# Designing a minibinder against an IS200-like transposase

The target is an IS200-like transposase from Algoriphagus, possibly a single domain of it.

Target sequence: MRHSHSDIWTHLVFSTKGHKPSIDSLKVDIIKQGLGDFIASIPDQHGTFCVLVDHFHMLIKLPENLSVNQLAEQIQELISQRLRQEGFDPDTLEWDSDYHAHSVSLNRLSMEKSLIERQDIKHKEISLKEELKFLGL

Starting binder sequence: QKYGYIQIEIEKQDGDYNYFYFIWMYEKDDDDDDDGKIKYKVKLLTFKIDANDDVTDKVEKYEFDDEEDAILVLLLLLLKILLQ

In silico complex, binder last:
């Protein structure tokens, strides 16, 4: 029945292939629009994200019927589809085969949202490579 | 080879300001420089966020030859943050 409730939040990190700074300003705008529309398409979803030149972060409530891997695949396919719609060759932006995901406790959601929205400031001081090491990649 | 790493994240509200603190301690794994010594780095990044959502940031950086010295400084930074 529909009485099950899950309230599992994930912090996802997707990196460009080879950590290349492949996400230029036009692609940033397309990706932001796509992620925003994806969040809006899910009832009661209140996630957030930050898109950088070589990766993006997303905080999102895991939809009840998806695994984390299924969610990650849907996000990547969404972005690929949006880039194709804007006329970009699929090979202009490739994602690393490895992504990172970890759960976020409910009492830390406000802090995590704030940190995700300010990743541009954090990355003035640590590189994507250093961050991935802290994330176990 | 990376052998030691620590990441600590702290949020504190102080009046009209919200503060986020990130403390990293890690071994510099590509620092086989000309002398071949392994270095231990500690960084403290502070975001200060005012009521208008304007952010200023500050970074404090430390480097040590001994892991024990890096751990001591990490603990002193953490204590300073928690006691202020």
């Amino acid at each position: 029945m529909r009485h099950s409730h899950s309230d599992i939040w994930t912090h996802l990190v997707f990196s460009t292939k080879g950590h290349k700074p492949s996400i230029d300003s036009l692609k940033v705008d397309i990706i932001k629009q796509g992620l925003g529309d994806f969040i809006a398409s899910i009832p009661d979803q209140h996630g957030t994200f930050c898109v950088l030149v070589d990766h993006f972060h997303m905080l999102i409530k895991l939809p009840e019927n998806l695994s984390v891997n299924q969610l990650a695949e849907q996000i990547q396919e969404l972005i690929s589809q949006r880039l194709r719609q804007e006329g970009f060759d699929p090979d202009t932006l490739e994602w690393d085969s490895d992504y990172h995901a970890h759960s976020v406790s409910l009492n830390r959601l406000s802090m995590e949202k704030s940190l995700i929205e300010r990743q541009d400031i954090k990355h003035k001081e640590i590189s994507l490579k250093e961050e991935l090491k802290f994330l176990g990649l | 080879q990376k052998y030691g790493y620590i990441q600590i994240e702290i949020e504190k509200q102080d009046g009209d300001y919200n503060y986020f603190y990130f403390i990293w301690m890690y071994e510099k794994d590509d620092d086989d420089d000309d002398d071949g010594k392994i270095k231990y780095k500690v960084k403290l990044l502070t975001f200060k966020i005012d009521a208008n959502d304007d952010v200023t940031d500050k970074v404090e950086k430390y480097e040590f030859d001994d892991e024990e010295d890096a751990i001591l400084v990490l603990l002193l930074l953490l204590l300073k943050i928690l006691l202020q």

All structures and binding effects described here are predicted by computation, and none has been measured.

## The binder's sheet

The starting design is our baseline, and it cannot be placed reliably on the target, so its residues have no known partners. The first mutant combines E11K in binder strand 1 with M25Q in strand 2. In silico, these swaps should not alter affinity. Reversing a charge and adding a polar group leave the placement uncertain.

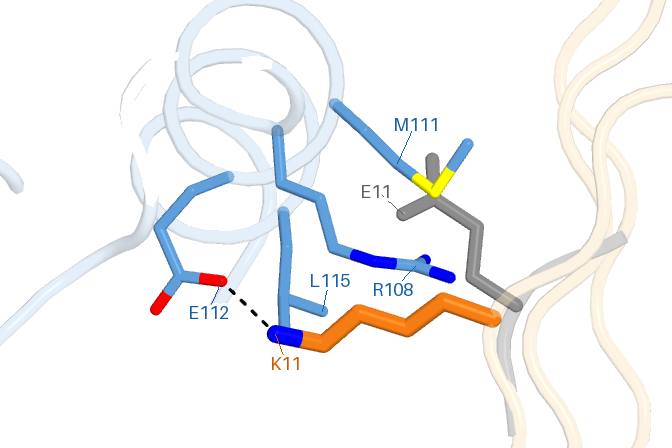
E11K near target R108, M111, E112 and L115, with the old binder laid onto the new pose, the old side chain gray, the new one orange and target residues blue. Here and below, any dashes link polar atoms that lie close in one sampled model; the text follows the consensus of the predictions, so the two can differ.

Next, Y5I and F20I replace aromatic rings with branched aliphatic side chains, in the N-terminal loop and strand 2. This mutant is predicted to engage the target about as strongly as the baseline does. It too lacks a dependable binding mode, so we learn little about either ring.

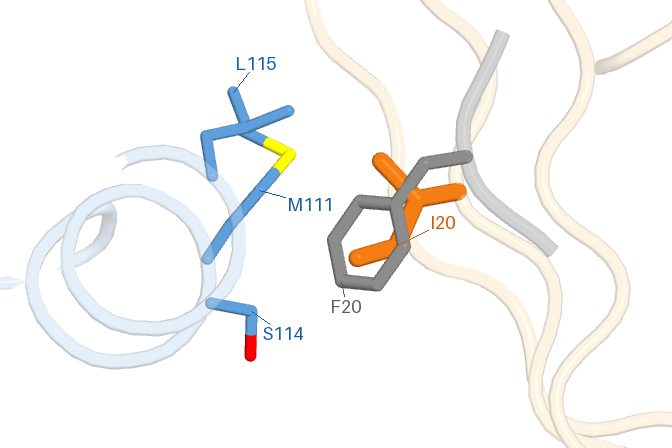
F20I beside target M111, S114 and L115.

Y26N in strand 2 and K43N in strand 3 trade long side chains for a short amide. Given these swaps, the mutant is expected to roughly equal the baseline in binding. Its position remains unresolved, and there may simply be no settled interface to disturb.

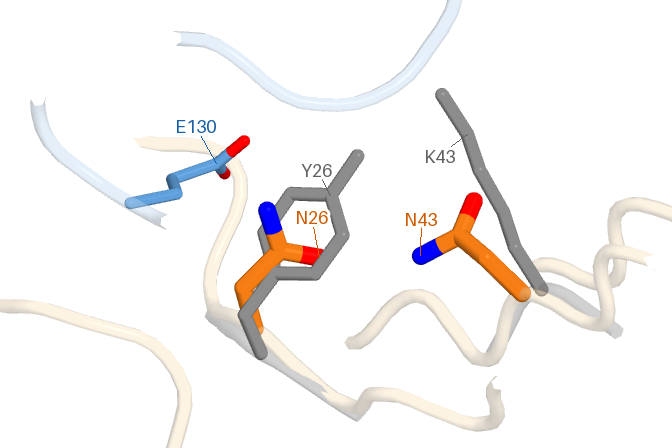
Y26N and K43N with target E130, the old binder laid onto the new pose.

E11N and D57L remove negative charges from strands 1 and 4. Together they make a predicted affinity-reducing change. With neither complex reliably modelled, contacts cannot tell us why.

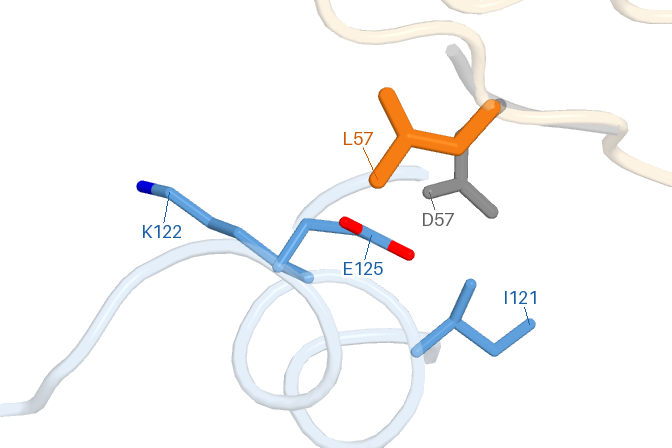
D57L near target I121, K122 and E125, the old binder laid onto the new pose.

E11K returns, now with K2Y near the N-terminus. In silico, the pair should leave affinity about where it is. With either partner swap, lysine at 11 fails to settle the binder on the target.

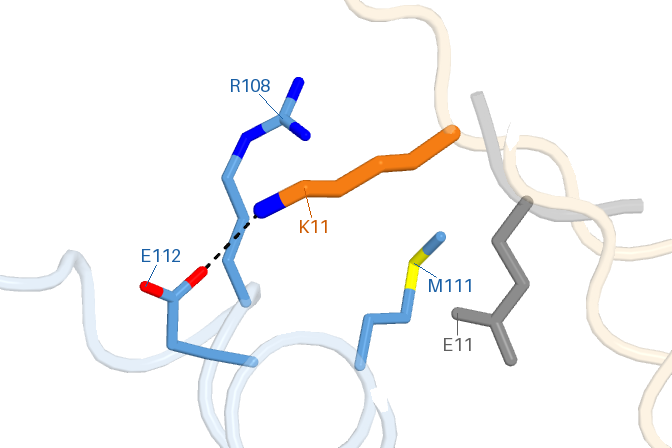
E11K beside target R108, M111 and E112.

## Strands facing the target's helices

F22H puts a smaller, more polar ring in strand 2, while D53E lengthens an acid in strand 4. The mutant is predicted to engage the target less strongly than the baseline. Losing hydrophobic surface could matter, but the placement is too uncertain to blame either swap.

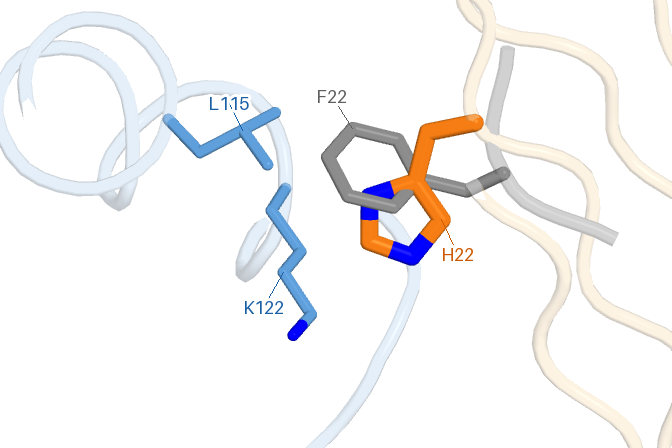
F22H beside target L115 and K122.

E11M replaces the strand 1 acid with a flexible hydrophobic side chain, and I49V trims a carbon from strand 3. Neither old residue has an established partner. Given these swaps, the mutant is expected to far surpass the baseline, and both are carried forward. A credible complex now appears, with binder M11 against target M111 and binder V49 against target R118. Pairing methionines is chemically sensible, but the swaps arrive together and neither can claim the gain alone.

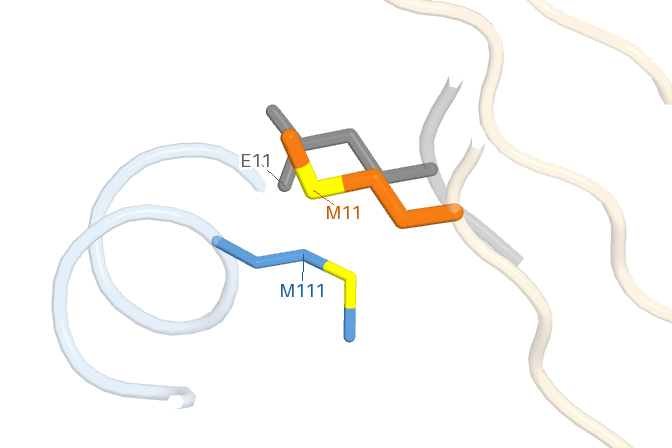
E11M beside target M111.

In this new baseline, binder Q7 hydrogen-bonds to target K122 and rests on F134, while binder F22 lies against target L115 and K122. The swaps are Q7E and F22W. They make a predicted affinity-enhancing change, and both join the baseline.

E7 turns the hydrogen bond into a salt bridge and still touches F134, while W22 keeps the same partners with a larger ring. Lysine offers a charged tip and a hydrocarbon stem, so an acid and an aromatic may complement K122 together. Elsewhere, binder E9 gains a backbone hydrogen bond to target R108 and binder Y26 reaches target I126, although binder V49 and D53 loosen their hold on target R118.

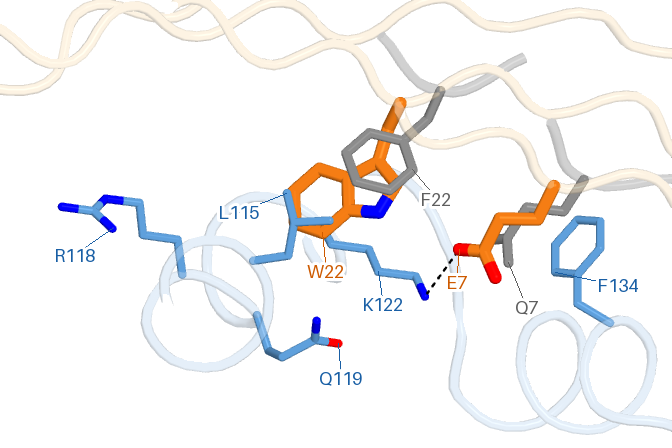
F22W and Q7E among target L115, R118, Q119, K122 and F134.

Binder F47, in strand 3, sits against target L115 and R118, whereas I81 in the binder's helix has no lasting partner. We examine F47Y with I81V. In silico, these swaps should lower affinity. Y47 keeps R118 but exchanges L115 for I121, and binder F20 loses target M111. The hydroxyl may fit poorly beside leucine and shift the sheet, though I81V could also affect the binder's own packing.

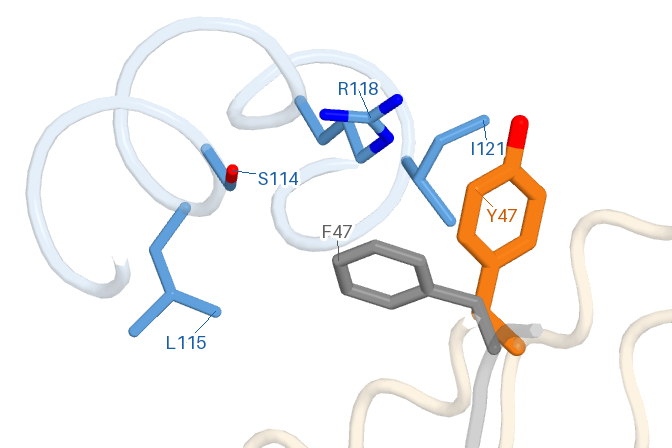
F47Y among target S114, L115, R118 and I121.

M25A shortens a residue that only grazes target F134, and L45I reshapes one that lies against target I121. The mutant is predicted to engage the target far less strongly than the baseline. A25 makes no lasting contact, while I45 keeps I121 and adds E125. Further away, binder E7 loses both target K122 and F134. Such distant losses suggest that the sheet has shifted, perhaps because M25 supports the fold or because isoleucine's branching fits differently.

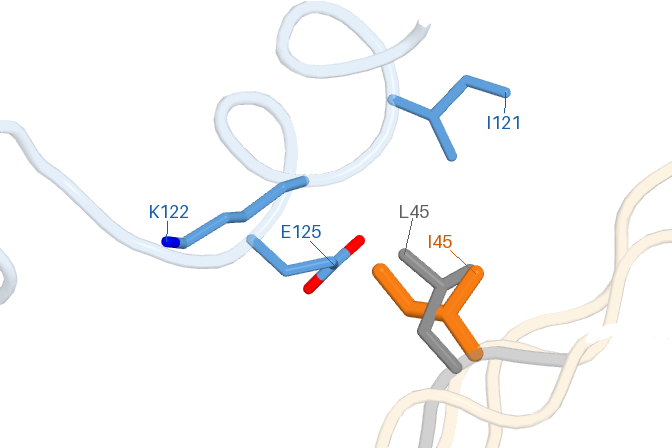
L45I beside target I121, K122 and E125.

## Loops and strand edges

Binder Y5 covers target K133 and F134. Binder E9 touches target M111 and L115 and forms the backbone hydrogen bond to R108, but sits close to the like-charged E112. Given Y5V and E9M, the mutant is expected to fall short of the baseline. V5 retains only F134, and M9 keeps the hydrophobic contacts without the hydrogen bond. Relief from charge repulsion apparently does not make up for these losses.

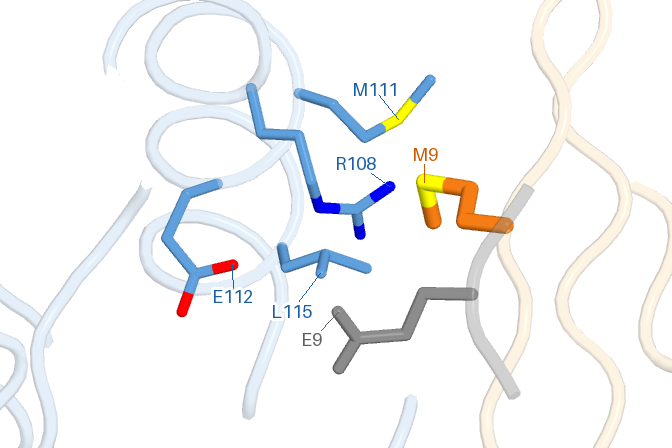
E9M among target R108, M111, E112 and L115.

Binder D29, in a loop, forms salt bridges with target K129 and K133, while D50 in strand 3 has no regular partner. The swaps D29E and D50N make a predicted affinity-neutral change, and the baseline stays. E29 preserves the bridges and N50 remains out of contact. Flexible lysines can probably accommodate either length of acid.

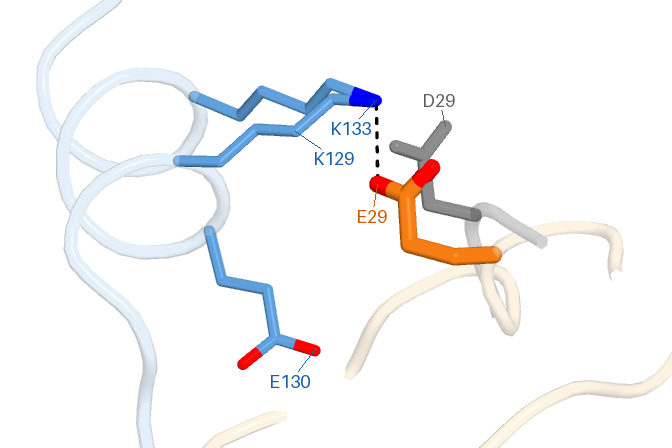
D29E beside target K129, E130 and K133.

I6P alters a strand 1 residue that just brushes target F134, and D57N neutralizes one lying against target I121. In silico, they should lower affinity sharply. N57 still meets I121, but P6 has no stable contact and its neighbor Y5 loses target K133 and F134. Proline lacks a backbone NH and restricts the chain, so a distorted strand is a plausible cause, although D57N may contribute.

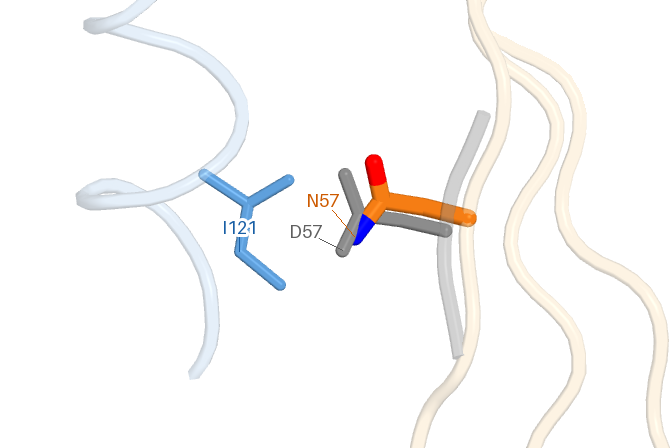
D57N beside target I121.

E7G removes the side chain that pairs with target K122 and touches F134, while V49F enlarges one that now hardly reaches target R118. The mutant is predicted to engage the target about as strongly as the baseline, and neither swap is kept. G7 gives up the salt bridge, but F49 spreads across target M111, S114, L115 and R118. A gain in one place may be offsetting a loss in another, so a neutral outcome need not mean that each swap is harmless.

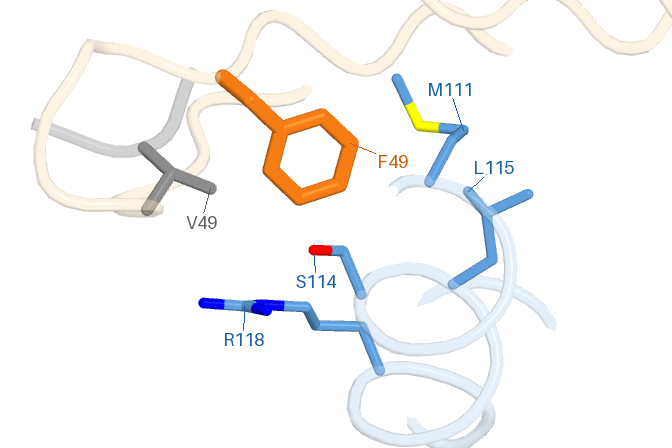
V49F among target M111, S114, L115 and R118.

## Around target K122, K133 and F134

In strand 2, binder W24 contacts target K122, I126 and F134, and binder Y26 contacts I126, E130 and F134. Given W24F and Y26V, the mutant is expected to fall far short of the baseline. F24 keeps K122 and I126, V26 keeps only E130, and neither reaches F134. The large rings probably serve to cover this hydrophobic patch together. Recall that Y26N was tolerated, but in a binder with no settled interface.

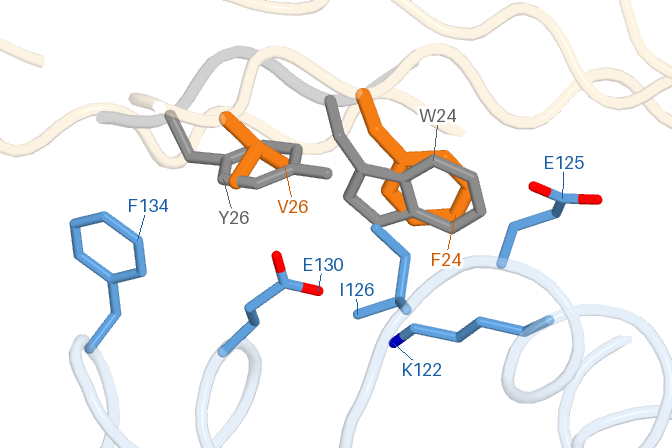
W24F and Y26V among target K122, E125, I126, E130 and F134.

M11E restores the original acid at the position touching target M111, and D29E again lengthens the partner of target K129 and K133. The pair is a predicted affinity-neutral change and is not adopted. E11 still lies against M111, while E29 this time has no persistent contact. The loop's salt bridges therefore seem dispensable. So does methionine at 11 in this background, which cautions us against crediting it alone for the earlier gain.

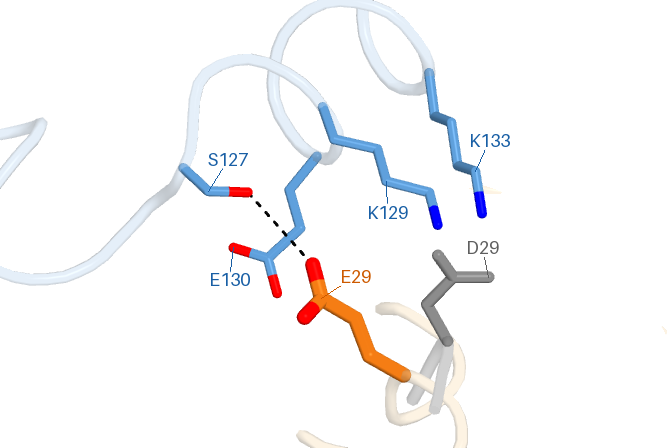
D29E near target S127, K129, E130 and K133.

E7K reverses the charge facing target K122, and Y26A removes the ring that meets target I126, E130 and F134. In silico, these swaps should lower affinity greatly. The binder can no longer be placed with confidence. Repulsion between lysines and an uncovered hydrophobic patch are both likely explanations, and this mutant cannot separate them.

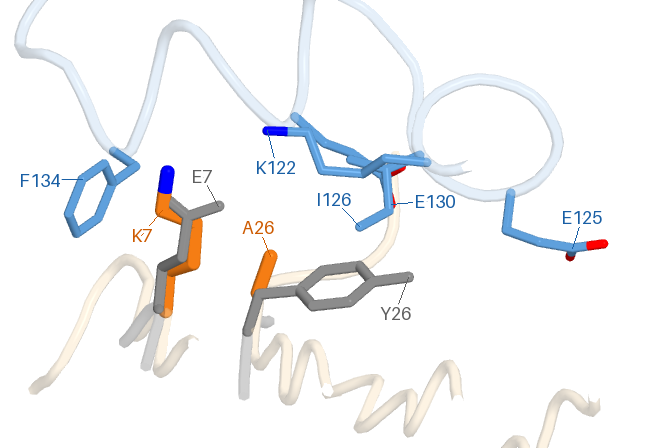
E7K and Y26A near target K122, E125, I126, E130 and F134.

E7G is now paired with E9H, removing the acid that bridges to target K122 and the one beside target R108, M111 and L115. The mutant is predicted to engage the target far less strongly than the baseline. Again no reliable complex emerges. Since E7G was tolerated alongside V49F, either F49 was compensating, histidine suits position 9 poorly, or strand 1 cannot absorb both changes.

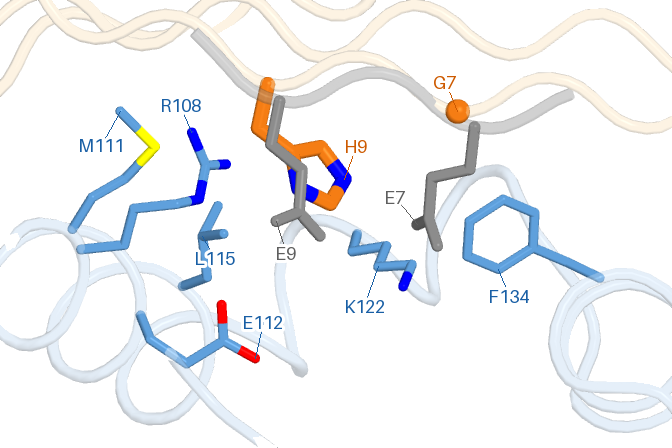
E9H and E7G near target R108, M111, E112, L115, K122 and F134.

## The interface as a whole

The best design is the baseline carrying Q7E, E11M, F22W and I49V. It has a confidently modelled interface and is predicted to bind far better than the start.

Final binder sequence: QKYGYIEIEIMKQDGDYNYFYWIWMYEKDDDDDDDGKIKYKVKLLTFKVDANDDVTDKVEKYEFDDEEDAILVLLLLLLKILLQ

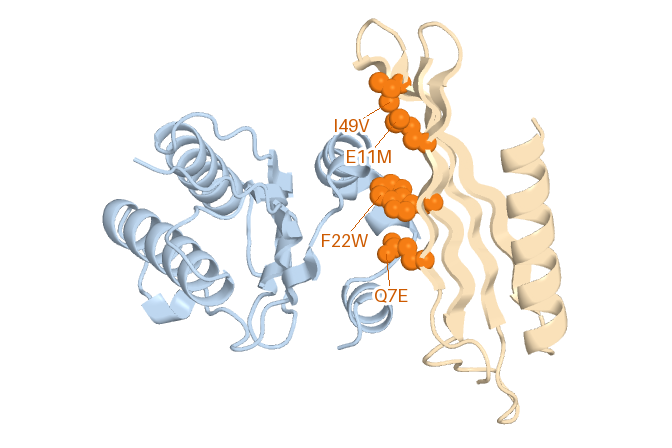
The whole final complex, with the target pale blue, the binder pale orange and side chains that differ from the start as orange spheres.

The predictions favor a sheet that lays large hydrophobic side chains across the target's helices. Binder F20, W22 and F47 gather around target L115, with L45 against target I121. Binder W24 and Y26 cover target I126 and F134, and Y5 adds contact with K133 and F134. These positions appear to need broad rings, apart from leucine at 45, though paired swaps leave individual contributions uncertain.

Around that core, the predictions favor glutamate at binder position 7, facing target K122, and keeping E9 near target R108. Binder K43 and K61 form salt bridges with target E125, although their importance is untested in the docked design. Positions 11 and 29 look more forgiving, and position 49 has room for valine or possibly phenylalanine.

The predictions argue against shrinking the rings around target F134, placing a positive charge opposite K122, adding a hydroxyl at binder position 47, or putting proline in strand 1. They also counsel care with residues such as binder I6 and M25, which hardly meet the target but may hold the contacting side chains in place.